Mutating a minibinder against a DUF1573 domain

The target comes from a DUF1573 domain-containing protein of Flavobacteriales: MKKFLTFVFLAFFGVMAYAQDAQITFKAEEIDYGTIKQGADGVRIFEFTNTGKAPLVIANAYSSCGCTVPTWTNQPIAPGAKGKIEVRYDTNRVGPISKTITVQSNAKDAPTKTLRIRGTIVQ

The starting design is a 64-residue minibinder: SSEMERRFENILRNFPFFSVEALAAIRRFLRERYGGDPGYDRYRRRFDRQYRRRLREERRRRRQ

The site spans strands and loops of the target. The strands contribute A59, N60, Y62, Q104, S105 and T112, and the loops add P55, V57, I58, W72, N74, Q75, P76, N106 and P111. Every structure here, and every call on whether a mutation strengthens, weakens or preserves binding, is computed rather than measured.

Each variant is made from, and compared with, the best design so far, called the working design. At first this is the starting sequence, which cannot be placed on the target with confidence.

1. For the F18->I variant, predicted affinity falls. The mutation trades an aromatic ring in a binder loop for a smaller, branched side chain. Neither version has a reliable position on the target, so contacts cannot explain the difference.

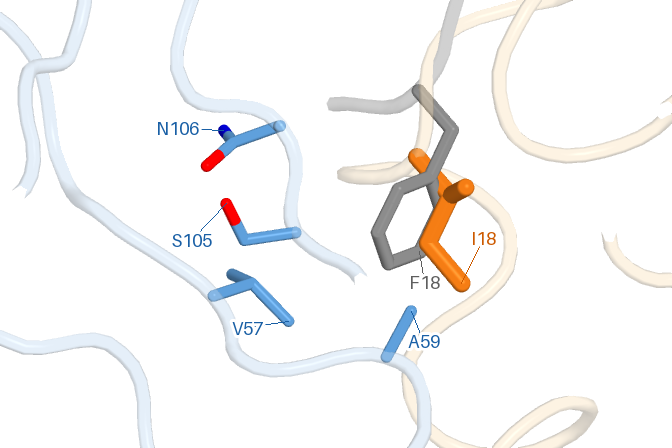
F18->I, with the old side chain in gray, the new one in orange and target residues V57, A59, S105 and N106 in blue. Here and below, any dashes link polar atoms that lie close in one sampled model; the text goes by what most predictions agree on, which may be fewer bonds.

2. Next is R7->Q, and the predicted call is reduced binding. The binder's first helix gives up a positive charge for a shorter, neutral amide. There is still no dependable model of the complex to show why that matters.

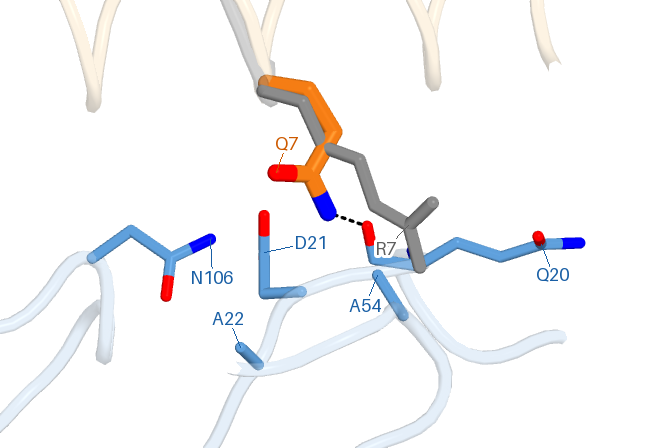
R7->Q, with the old binder laid onto the new pose, beside target Q20, D21, A22, A54 and N106.

3. With N10->D, the binder is predicted to hold the target less tightly. Aspartate keeps the shape of asparagine but adds a negative charge to helix 1. The placement remains uncertain, and the cause with it.

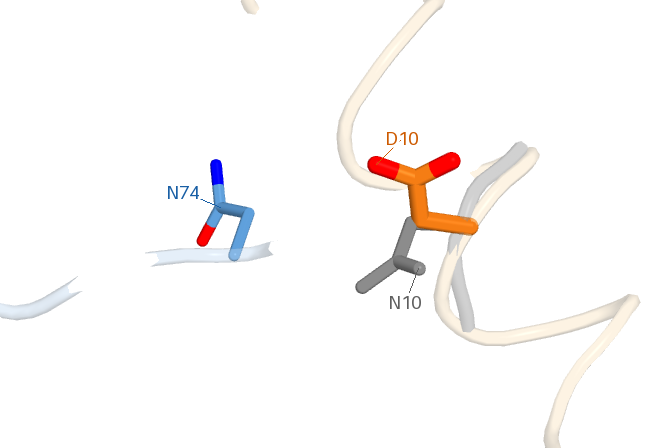
N10->D, with the old binder laid onto the new pose, beside target N74.

4. For the N10->F/F29->S variant, predicted affinity rises sharply, and the binder now takes up a well-defined position. Its F10, in helix 1, rests against target V57, N74 and Q75. Its S29, in helix 2, hydrogen-bonds to target N60 and Q104 and sits against Y62. Plausibly the new ring covers a loop surface while the small hydroxyl suits the polar strands, but neither mutation can be credited alone. This becomes the working design.

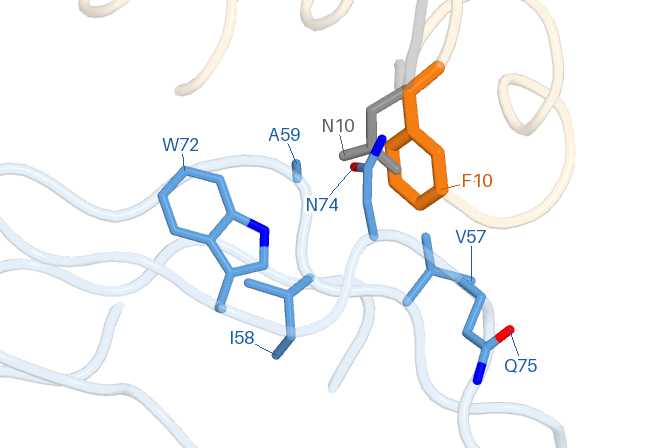
N10->F among target V57, I58, A59, W72, N74 and Q75.

5. For R7->N/I26->F, the predicted call is much weaker binding. In the working design, binder R7 lies against target W72 and hydrogen-bonds to N74 and the backbone of A59, while binder I26 fits against target A59 and Q104. The variant has no clear placement. Asparagine may be too short to replace arginine, the ring may be too bulky at 26, or both.

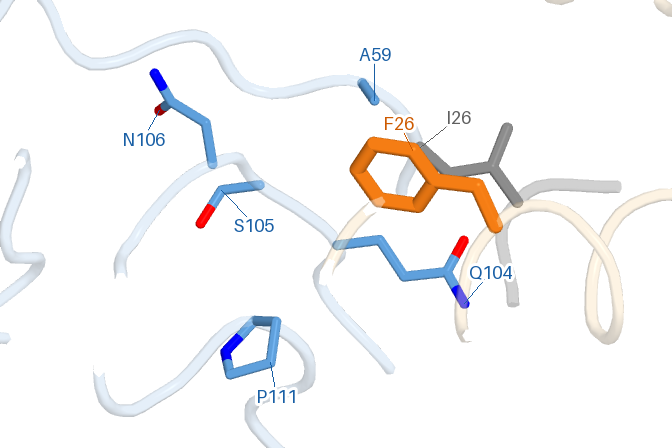
I26->F with target A59, Q104, S105, N106 and P111.

6. With I26->M/R33->T, the modelled binder appears to bind far less tightly, and its position becomes uncertain. Binder R33 only grazes target Y62 beforehand, whereas I26 is seated on the target's A59 and Q104. A flexible methionine may fill that space poorly, though its effect cannot be separated from the threonine's.

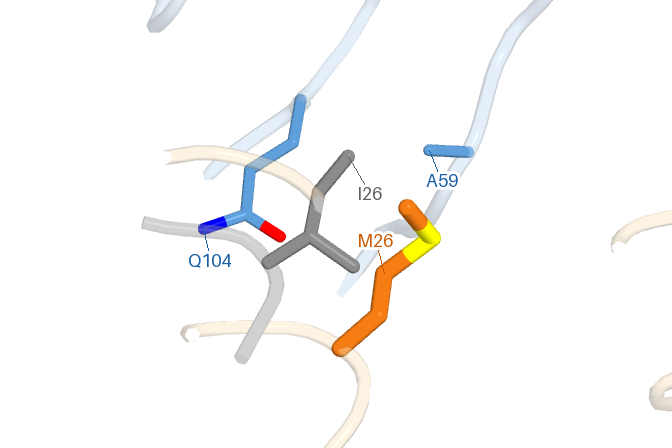
I26->M beside target A59 and Q104.

7. For the I26->T variant, computed affinity drops steeply, and the binder no longer settles convincingly on the target. This mutation isolates position 26. Threonine is branched like isoleucine but smaller and polar, which suggests that the contact with target A59 and Q104 needs enough nonpolar bulk.

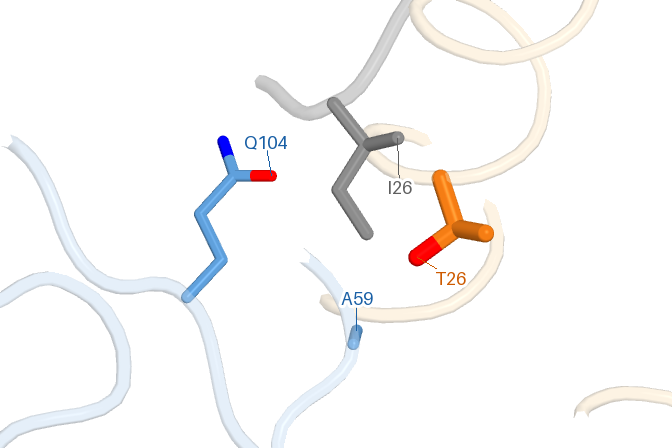
I26->T beside target A59 and Q104.

8. Turning to F18->Q/I26->V, the prediction is greatly reduced binding, with no trustworthy docked structure. In the working design, the binder's F18 ring nestles against target V57, A59, S105 and N106. Glutamine replaces that flat hydrophobic surface with an amide, and valine shortens position 26 by a carbon. Both could loosen the packing around target A59.

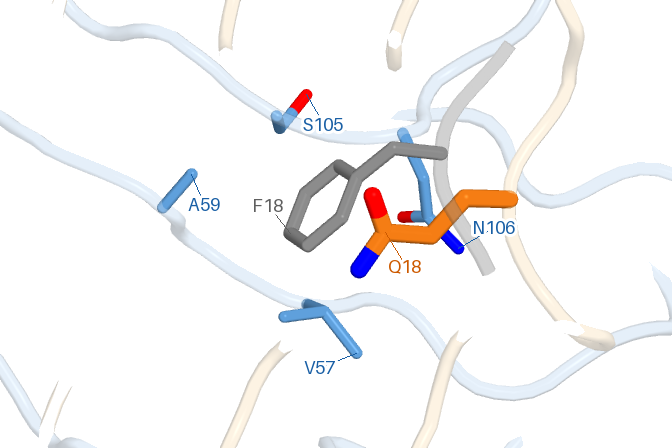
F18->Q with target V57, A59, S105 and N106.

9. With A22->G, the binder is expected to bind about as tightly as before. Its A22, in helix 2, only brushes target S105 and P111, and glycine makes no lasting contact. Elsewhere, the backbone of binder F17 gains a hydrogen bond to target N106, while binder R7 loses its bond to the backbone of target A59. The methyl group seems dispensable, and the mutation is not kept.

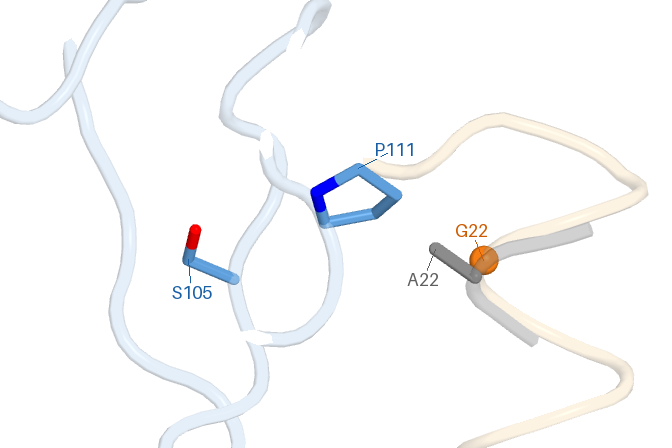
A22->G near target S105 and P111.

10. For the F18->Q/R33->K variant, predicted affinity falls a long way, and the complex loses its defined arrangement. Lysine preserves the charge at a position with little contact. Removal of the binder's F18 ring from target V57 and A59 is therefore the likelier cause, although this pair does not prove it.

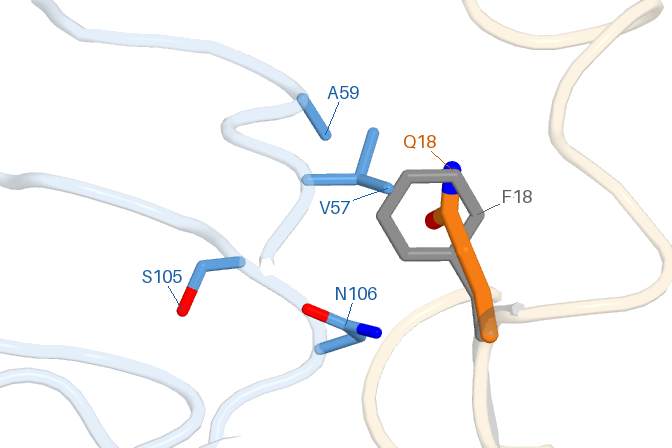
F18->Q, with the variant laid onto the earlier design's pose, beside target V57, A59, S105 and N106.

11. The pair F10->N/F17->N is predicted to reduce binding severely. Both rings sit in binder helix 1, where F10 covers target V57, N74 and Q75, and F17 leans on target P55, V57 and N106. With asparagines in their place, no reliable binding position remains, probably because small amides cannot cover the nonpolar surface around target V57.

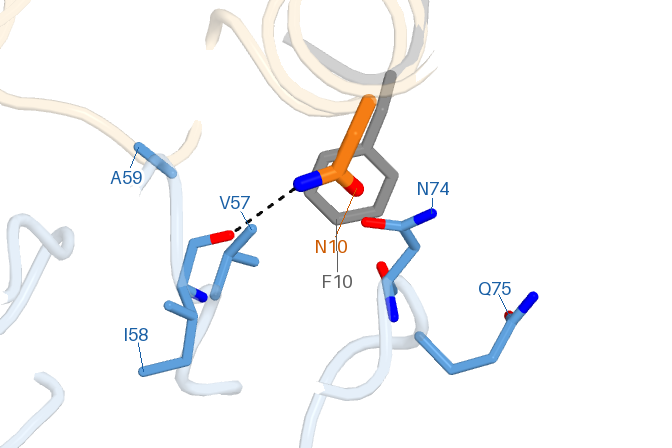
F10->N among target V57, I58, A59, N74 and Q75.

12. With F18->V/A25->M, the binder's predicted hold is far weaker, and its placement is unclear. Valine probably cannot span target V57, A59, S105 and N106 as the ring does. Binder A25 is close enough to hydrogen-bond to target Q104 through its backbone, so a long methionine there might also crowd the interface.

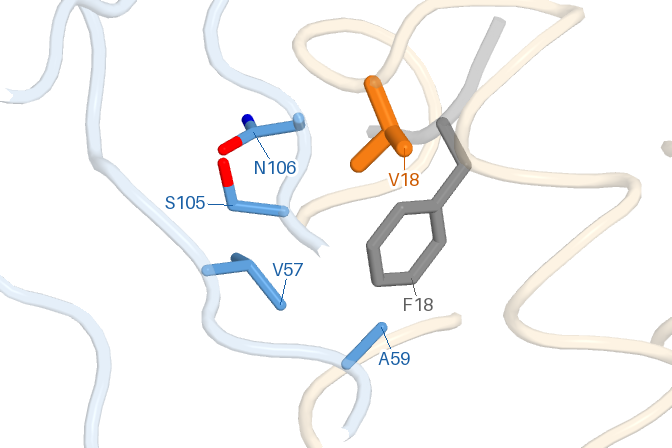
F18->V with target V57, A59, S105 and N106.

13. For the A25->P variant, predicted affinity rises. Proline keeps the backbone hydrogen bond to target Q104. The backbone of binder F17 gains a bond to target N106, and binder R7 loses its bond to the backbone of target A59, but the same exchange accompanies A22->G without benefit. The contacts thus leave the gain unexplained, though proline may stiffen this part of helix 2 in a useful shape. P25 joins the working design.

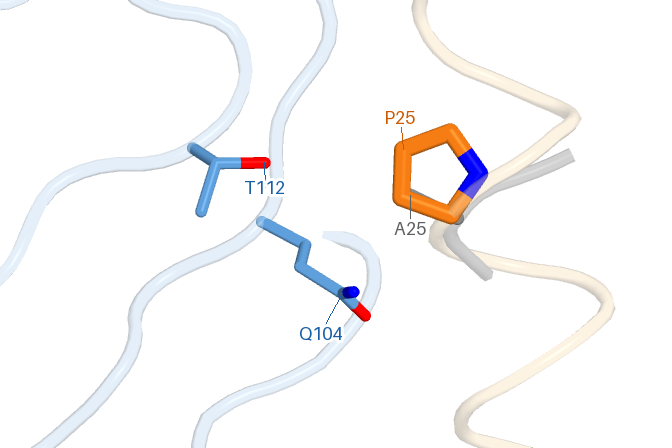
A25->P beside target Q104 and T112.

14. Next is R33->Q, and the predicted call is enhanced binding. In the current working design, binder R33 has no stable partner on the target. Glutamine at this helix 2 position hydrogen-bonds to target N60. A shorter, neutral amide, able both to donate and to accept hydrogen bonds, seems a better match for that asparagine. Q33 is carried forward.

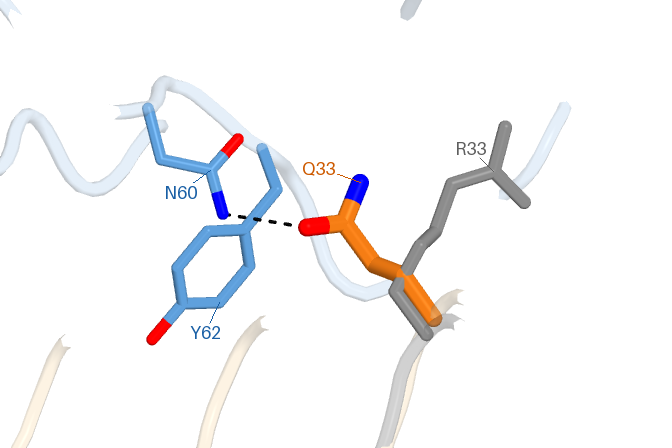
R33->Q beside target N60 and Y62.

15. With F18->I/I26->H, the modelled binder appears to bind much less tightly and can no longer be placed reliably. Isoleucine removes the ring that meets target V57, A59, S105 and N106, while histidine brings a polar ring to the position facing target A59 and Q104. Either could spoil the fit.

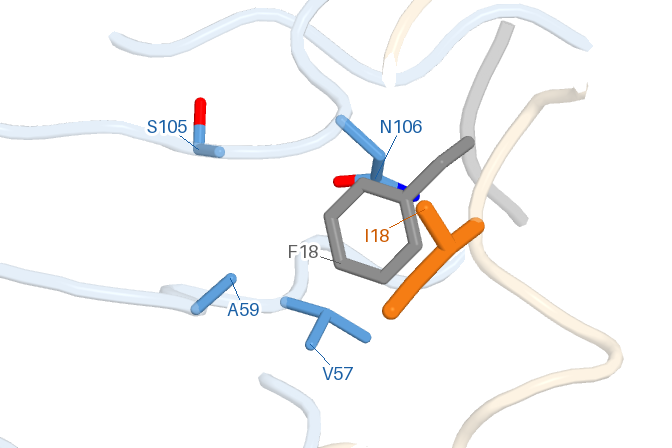
F18->I with target V57, A59, S105 and N106.

16. For the P25->A/S29->M variant, predicted affinity falls sharply. Alanine retains the backbone bond to target Q104 but undoes an earlier gain. Methionine at binder position 29 merely rests against target Q104, giving up serine's hydrogen bonds to N60 and Q104 and its contact with Y62. Losing those interactions probably adds to the cost of removing the proline.

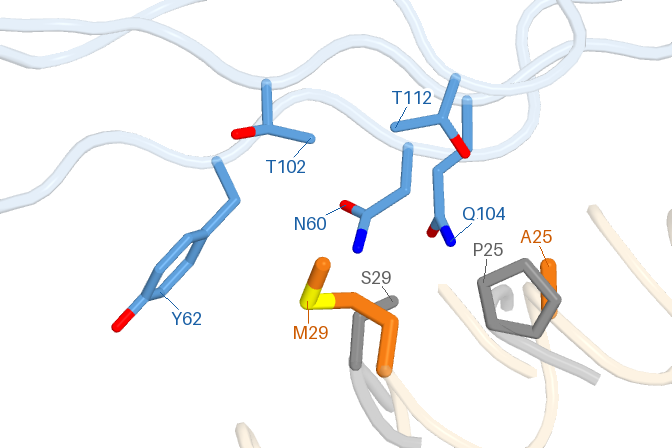
P25->A/S29->M with target N60, Y62, T102, Q104 and T112.

The best design overall is variant 14, which carries N10->F/A25->P/F29->S/R33->Q. It has a confidently modelled interface and is predicted to bind far better than the start.

Its sequence is: SSEMERRFEFILRNFPFFSVEALAPIRRSLREQYGGDPGYDRYRRRFDRQYRRRLREERRRRRQ

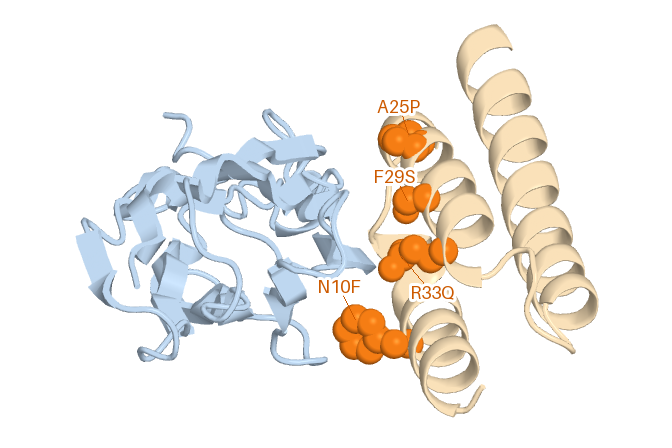
The final complex, with the target in pale blue, the binder in pale orange and the side chains that differ from the start as orange spheres.

The predictions favor a binder that pairs a hydrophobic patch with a polar one. The binder's aromatic F10, F17 and F18 gather around target V57, joined by binder N14, while its I11, F18 and I26 cover target A59. Isoleucine is the favored side chain at 26, where threonine alone causes a large predicted loss. The case for the rings is consistent but rests mostly on paired mutations.

On the polar side, the models favor compact, neutral hydrogen-bonding groups. Binder S29 engages target N60 and Q104, and binder Q33 also reaches N60. Proline is preferred to alanine at 25, where the backbone bonds to target Q104. The binder's long R7 completes the interface, lying against target W72 and, in the final design, bonding to N60.

The predictions argue against small or polar replacements for the rings at binder positions 10, 17 and 18, and against altering the size or polarity of I26. Bulky hydrophobic residues at 29 also look unfavorable, although that position never changes on its own.